# Nanobody swaps against a Leptospira leucine-rich repeat protein

Target, a leucine-rich repeat domain-containing protein from Leptospira borgpetersenii (possibly one domain of it): MGRHIRTLPKEIVQLQRLQDLFLSGNRFIKLPKEIGQLQNLRELDLSENQLTNLPNEIGQLQNLRELDLSENNFSPQERKKIQNLLPNCEITWDK

Starting nanobody: QVQLQESGGGLVQPGGSLRLSCAASGTTLSNSQVGWYRQAPGKERELVASIYSVNFTLYAESVEGRFTISRDNVKNTLYLQMNSLKPEDTAMYYCRDKRRKSWGQGTQVTVSS

Predicted starting complex, target first:
Amino acid sequence: MGRHIRTLPKEIVQLQRLQDLFLSGNRFIKLPKEIGQLQNLRELDLSENQLTNLPNEIGQLQNLRELDLSENNFSPQERKKIQNLLPNCEITWDK
Amino acid sequence: QVQLQESGGGLVQPGGSLRLSCAASGTTLSNSQVGWYRQAPGKERELVASIYSVNFTLYAESVEGRFTISRDNVKNTLYLQMNSLKPEDTAMYYCRDKRRKSWGQGTQVTVSS
């Protein structure tokens, strides 16, 4: 049984017009810094992945209102960092 | 209500092909982020393929080059063309409208070893 390691490709920048992006259940272990270029996003669903951190560039998403990070593997330290980067965003940690 | 109905599964020999269909009602797939998932017995459900826009699709590494996701906007139907099938592709296959978190009922694909 092989391991499945997945990274969201940086070509995600092609989605700059989207206000919603639903990436639940993709087994992602990390995101590219280019996620910060999707500045029209208001809702981002990253639930049900294998993330332990996010790039600091997530903080560039200043229009983001809802971020679902449930069913991942974030430490308390990383949760605090993300909350500080997105102070006006409703973040879901647990479902 | 969103309803998704998968079809096209069956028993196939290694190296064979199948085309799965997912008929949708209550949502318009052309405006949706959609995809196919699969679940083998005793395993977690995993992504197989997704469409996020006309120019942005994602495939699991295990199926890249063998599977093709597509949709027919007139019929409001999502497809998965599966070529060069392997025993490890054996699973229940589900389609999903990602915005609404909706799941289809599933269609079984069995690749004989």

The target site combined a largely hydrophobic loop and helix (Leu8, Pro9, Glu11, Ile12, Leu15), a strand (Asp20, Leu21, Phe22) and the loop after it (Leu23 to Phe28). Numbering is sequential along each chain and follows no antibody scheme.

All structures and binding changes were computed, and none was measured in the lab. Each variant was built on and compared with the reference, meaning the best design up to that point.

## The target's helix and strand

The first variant was p.Phe56Pro + p.Tyr59Val + p.Lys98Tyr + p.Arg99Lys. In CDR2, Phe56 lay against target Pro9, Glu11, Ile12 and Leu15, while Tyr59 had no stable partner. In CDR3, Lys98 and Arg99 rested on target Phe22, and Arg99 formed a salt bridge with target Asp20. The variant ranked lower. Pro56 reached only Leu15, and Tyr98 and Lys99 kept Phe22, but the bridge was gone. The nanobody shifted and gained polar contacts with target Ser24, Asn26 and Arg27, which apparently did not repay those losses.

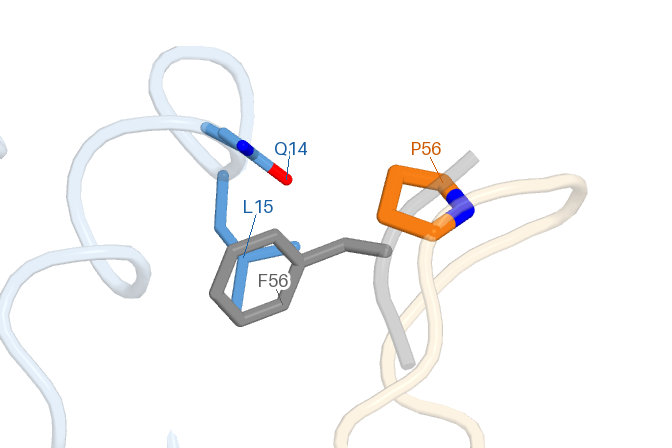
The p.Phe56Pro swap near target Gln14 and Leu15, with the binders overlaid, the old side chain gray, the new one orange and target residues blue. In every panel, a dashed line is a polar contact in that particular model; the description keeps to bonds found in a majority of the models.

In p.Gln33Tyr + p.Ser53Met, the replaced CDR1 glutamine had hydrogen-bonded to the backbone of target Asp20 and Phe22 and leaned on Leu21. Ser53 of CDR2 had grazed target Leu15. The pair was predicted to be strongly deleterious, and no reliable binding position emerged. A glutamine amide can both donate and accept hydrogen bonds along a strand, a pattern tyrosine probably could not reproduce.

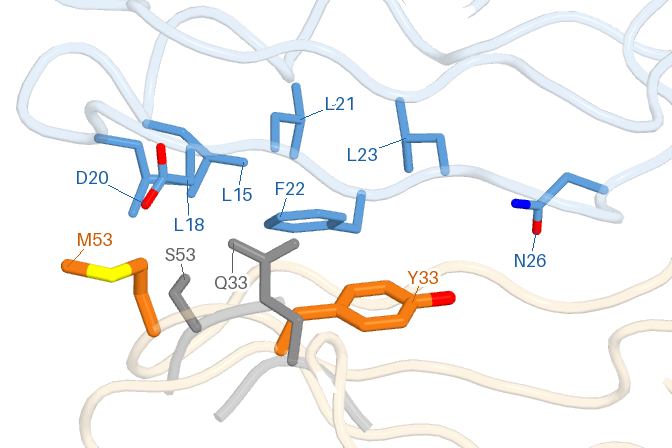
The p.Gln33Tyr + p.Ser53Met swaps near target Leu15, Asp20, Leu21 and Phe22.

The variant p.Gln33Met + p.Arg99Phe exchanged the same glutamine and the arginine that held target Asp20 and Phe22. It ranked far lower, with its placement uncertain. Two nonpolar side chains presumably left the strand's backbone and carboxylate without partners, although neither swap was tested alone.

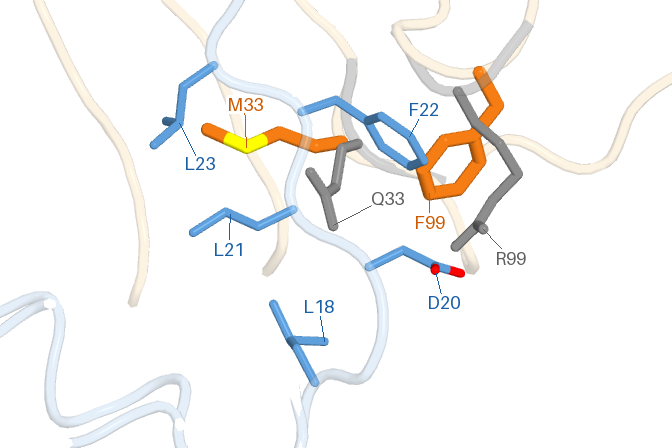
The p.Gln33Met + p.Arg99Phe swaps overlaid on the reference pose, beside target Asp20, Leu21 and Phe22.

## The CDR1 and CDR2 rim

The swap p.Ser30Arg altered a CDR1 serine with no lasting target contact. It was predicted to be neutral and was not kept. Arg30 found no partner either, which likely explained the indifference to its charge.

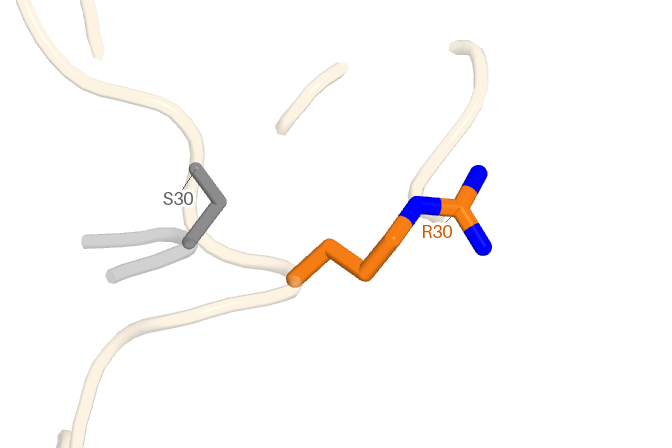
The p.Ser30Arg swap, with no target residue near enough to draw.

In CDR2, p.Val54Ala shortened a valine that also lacked a regular contact. The change was computed to be favorable and became the reference. Ala54 did not engage the target, so direct contacts did not explain the gain.

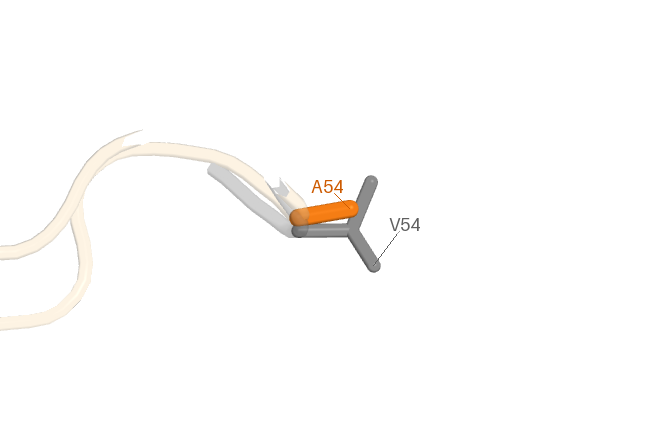
The p.Val54Ala swap, with no target residue in drawing range.

## The CDR2 aromatics

Next came p.Tyr52Lys + p.Phe56Gly + p.Tyr59Arg + p.Arg99Leu. Tyr52 had covered target Leu21 and Leu23 and hydrogen-bonded to Asn26 and the Phe22 backbone. Phe56 had covered the target helix, Arg99 had held target Asp20 and Phe22, and Tyr59 had been free. This was a far poorer predicted binder, with no dependable pose. Removing two rings and a salt bridge, while putting a charge beside leucines, probably dismantled much of the interface.

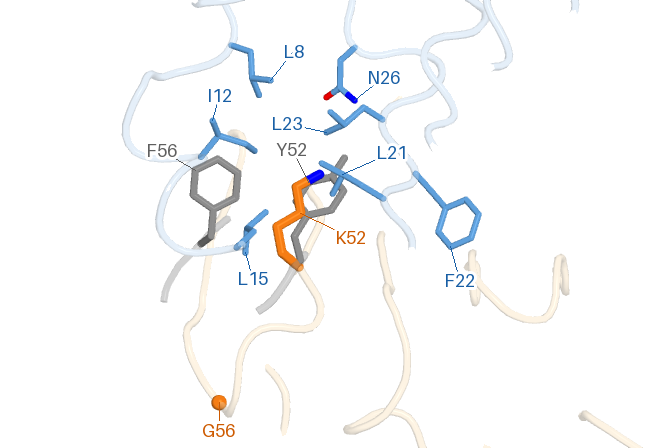
The p.Tyr52Lys + p.Phe56Gly swaps overlaid on the reference pose, near target Ile12, Leu15, Leu21 and Leu23.

The variant p.Tyr52Met + p.Phe56Tyr + p.Leu58Gln + p.Tyr59His changed the same three aromatics along with Leu58, which sat against target Pro9 and Phe28. It was computed to be highly unfavorable and could not be placed with confidence. Methionine lacks tyrosine's hydroxyl, and glutamine is a polar substitute for leucine, so either could have contributed.

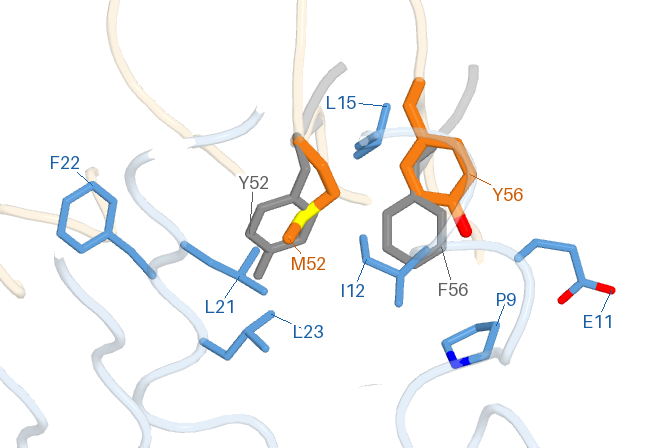
The p.Tyr52Met + p.Phe56Tyr swaps near target Ile12, Leu15, Leu21 and Leu23.

On its own, p.Phe56Tyr added a hydroxyl to the ring lying on target Glu11, Ile12 and Leu15. It ranked lower. Tyr56 touched the same three residues but gained no hydrogen bond to the target, suggesting a cost for bringing a polar group onto this patch. The larger drop in the preceding variant therefore seemed to involve its other swaps.

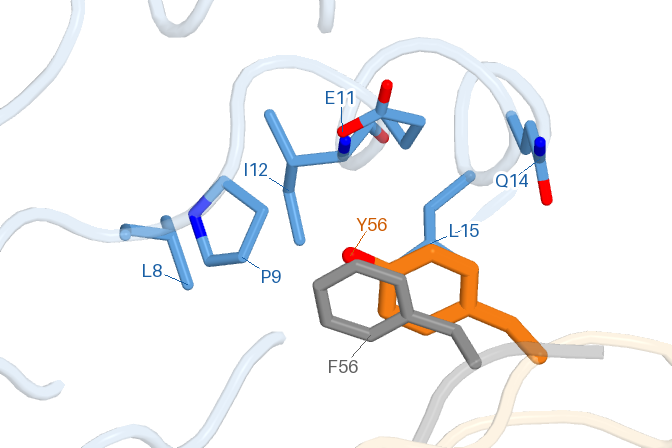
The p.Phe56Tyr swap beside target Pro9, Glu11, Ile12 and Leu15.

## CDR3 and the neighboring loops

In p.Val34Met + p.Ser53Thr + p.Thr57Ser + p.Lys98Leu, only Lys98 had made a firm contact, with target Phe22. Ser53 had brushed target Leu15, and Val34 and Thr57 had no consistent partners. The set was predicted to be beneficial and was carried forward. Thr53 still brushed Leu15, and Leu98 only skimmed Phe22. Binder Leu58 gained target Leu8, while framework Glu46 lost its salt bridge to target Arg27. Better seating of CDR2 was a possible cause, but no single swap could be credited.

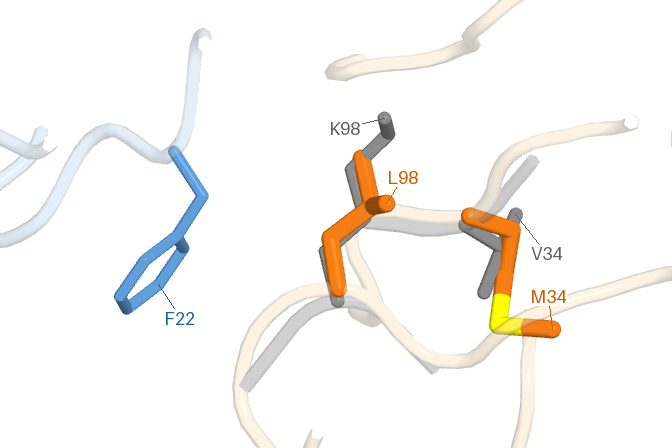
The p.Val34Met + p.Lys98Leu swaps with target Phe22.

The pair p.Leu58Trp + p.Arg99Phe replaced the leucine now on target Leu8 and Pro9 and the arginine on target Asp20 and Phe22. It ranked far lower and gave no trustworthy pose. Tryptophan may have been too bulky, and phenylalanine could not supply a salt bridge.

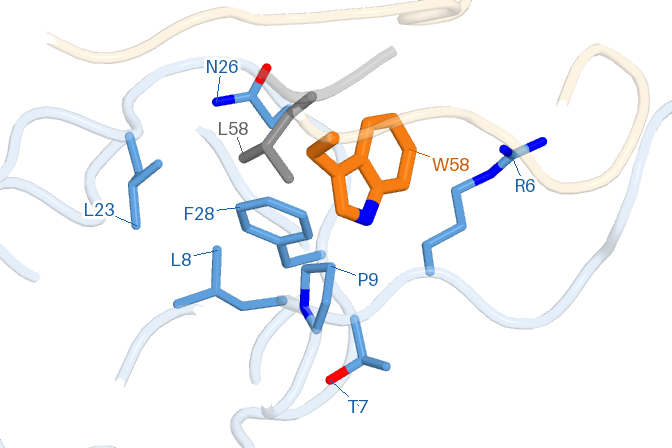
The p.Leu58Trp swap near target Leu8, Pro9 and Phe28.

The variant p.Ser50Tyr + p.Tyr52Leu + p.Arg99Thr + p.Lys101Tyr spanned CDR2 and CDR3. Ser50 had lightly touched target Asn26, and Tyr52 had engaged target Leu21, Leu23 and the Phe22 backbone. Arg99 and Lys101 had paired with target Asp20 and Asp45, respectively. The combination was predicted to be strongly deleterious. In a shifted pose, Tyr50 met target Leu23 and Asn26, Leu52 moved to Leu15, Thr99 scarcely reached Phe22, and Tyr101 touched Ser24 and hydrogen-bonded to Asp45. Binder Phe56 lost target Pro9 and binder Leu58 lost target Leu8, so the new contacts seemed to come at the expense of the original fit.

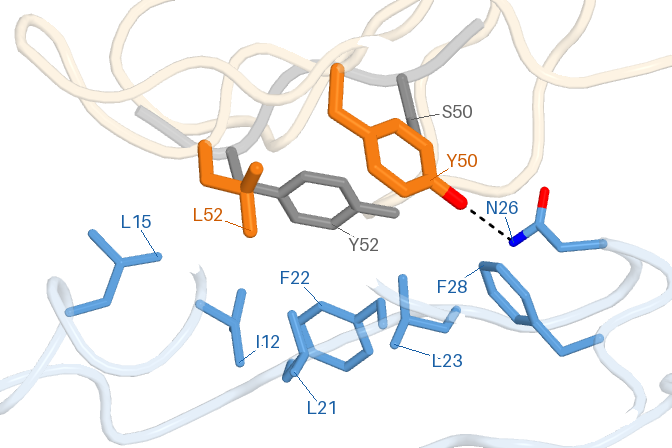
The p.Ser50Tyr + p.Tyr52Leu swaps near target Leu15, Leu21, Leu23 and Asn26.

With p.Thr28Ile + p.Lys101Gly, a CDR1 threonine without a stable contact changed alongside the lysine bridging to target Asp45. The result was a better predicted binder and became the reference. Neither new residue held on to the target. The Asp45 bridge thus appeared dispensable, as exposed ion pairs often are, though the contacts left the gain itself unexplained.

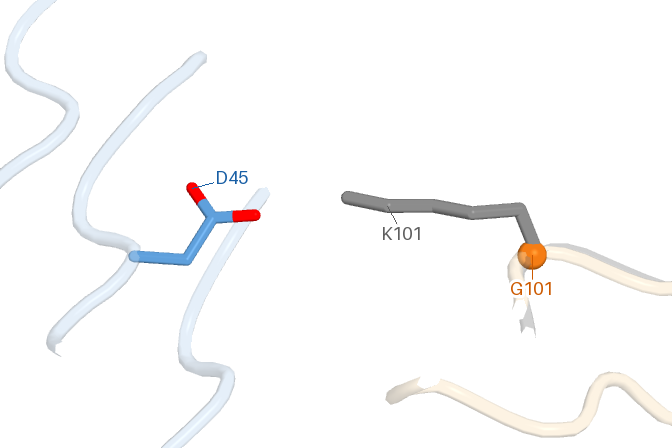
The p.Lys101Gly swap with target Asp45.

The swaps p.Tyr59Ser + p.Leu98Pro affected two residues in faint contact with target Arg6 and Phe22, respectively. They were computed to be unfavorable. Ser59 made a backbone hydrogen bond to Arg6 and Pro98 settled against Phe22, but binder Leu58 lost target Leu8. That loss, or proline's constraint on CDR3, may have outweighed the additions.

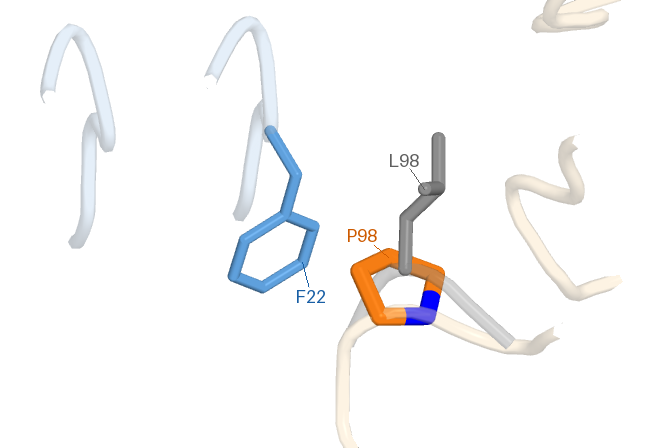
The p.Leu98Pro swap with target Phe22.

## CDR2 against the target's loops and helix

In p.Ser50Arg + p.Tyr59His, the old residues had only grazed target Asn26 and Arg6, respectively. The variant ranked far lower. Arg50 hydrogen-bonded to the backbone of target Ser24, and His59 had no persistent contact. Both variants that enlarged position 50 fared badly, hinting at limited room, but both carried other swaps.

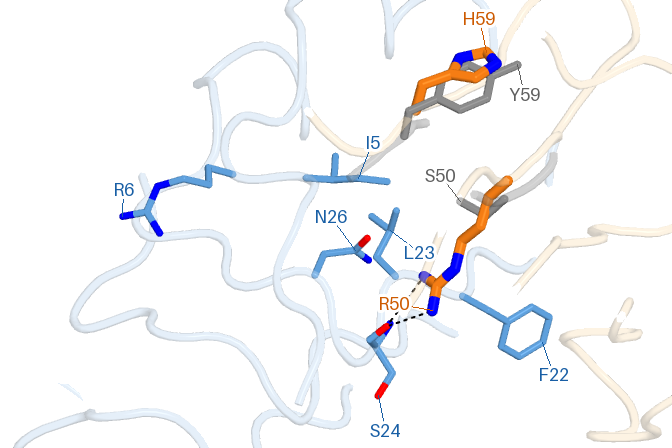
The p.Ser50Arg + p.Tyr59His swaps near target Arg6, Ser24 and Asn26.

The variant p.Phe56Tyr + p.Leu58Phe + p.Leu98Gln + p.Arg99Glu altered both residues covering the target's Leu8 to Leu15 patch, the leucine skimming target Phe22 and the arginine paired with target Asp20. It was a much poorer predicted binder and adopted a different pose. Tyr56 moved to a surface including target Gly2, Ile5 and Leu23, Phe58 to target Phe22, and Gln98 and Glu99 toward target Gln19 and Arg17. Repulsion between Glu99 and Asp20 may have helped disfavor the earlier arrangement.

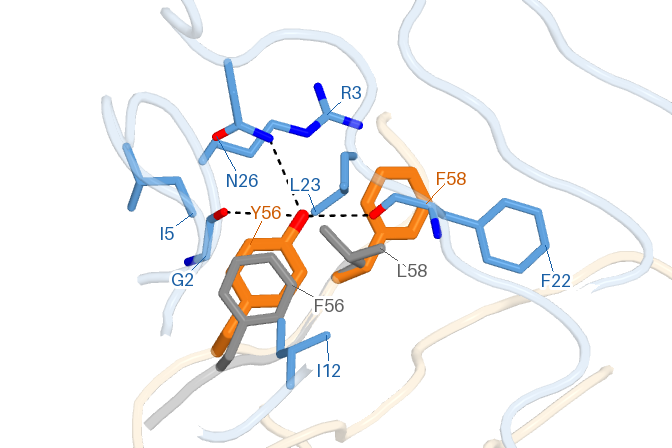
The p.Phe56Tyr + p.Leu58Phe swaps, with the binders overlaid, near target Ile5, Ile12, Phe22 and Leu23.

The single swap p.Leu58Tyr replaced the leucine nestled against target Leu8 and Pro9. It was predicted to be strongly deleterious. Tyr58 kept only Pro9. Binder Tyr52 also lost its bond to the target Phe22 backbone, and framework Glu61 no longer rested on target His4. The longer, rigid ring probably fitted poorly and displaced its neighbors.

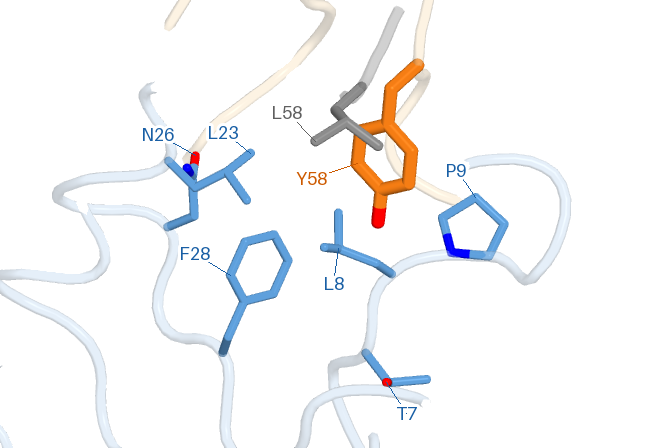
The p.Leu58Tyr swap near target Leu8, Pro9, Leu23 and Phe28.

The swap p.Phe56Met put a flexible chain in place of the ring spanning target Pro9, Glu11, Ile12 and Leu15. It ranked far lower. Met56 retained only Ile12 and Leu15, although binder Leu58 picked up target Phe28. Hydrophobicity alone seemed insufficient here without the breadth of a phenyl ring.

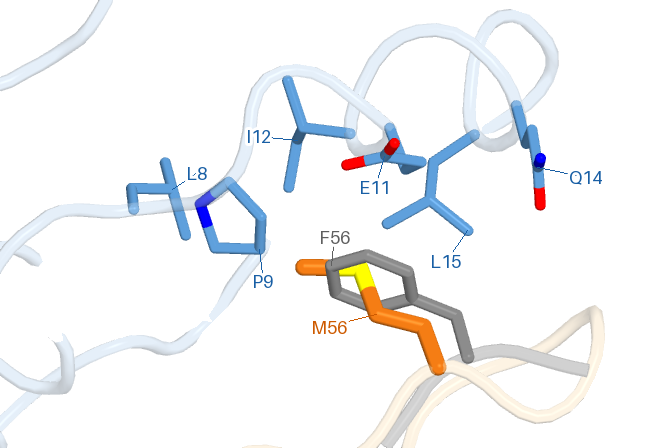
The p.Phe56Met swap beside target Pro9, Glu11, Ile12 and Leu15.

## The whole interface

The best design carried p.Thr28Ile + p.Val34Met + p.Ser53Thr + p.Val54Ala + p.Thr57Ser + p.Lys98Leu + p.Lys101Gly. It ranked far higher than the start, and its interface was predicted with confidence.

Final nanobody: QVQLQESGGGLVQPGGSLRLSCAASGTILSNSQMGWYRQAPGKERELVASIYTANFSLYAESVEGRFTISRDNVKNTLYLQMNSLKPEDTAMYYCRDLRRGSWGQGTQVTVSS

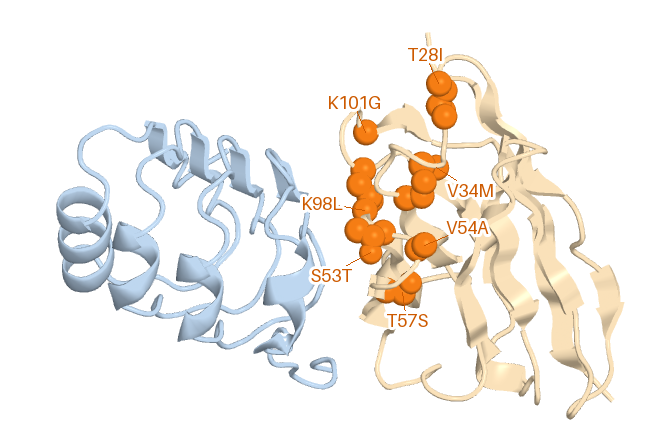
The final complex, with the target pale blue, the binder pale orange and side chains that differ from the start as orange spheres.

Along the target strand, the predictions favored keeping polar partners: the Gln33 amide for the Asp20 and Phe22 backbone, Tyr52 for both the Phe22 backbone and the flanking leucines, and Arg99 for the Asp20 charge and Phe22 ring. These three binder positions were only changed alongside others, so their individual importance remained an inference. Framework Glu61 added a hydrogen bond to target His4.

On the hydrophobic patch, single swaps gave firmer evidence. The predictions favored a plain aromatic ring at binder position 56, where phenylalanine beat tyrosine and methionine, and a branched aliphatic chain at 58, where leucine beat tyrosine.

Predicted gains came from the margins of the interface, with those five central residues intact. The predictions argued against replacing the strand's polar partners, adding bulk at binder position 58 and perhaps 50, or trading established packing for extra hydrogen bonds at the edge.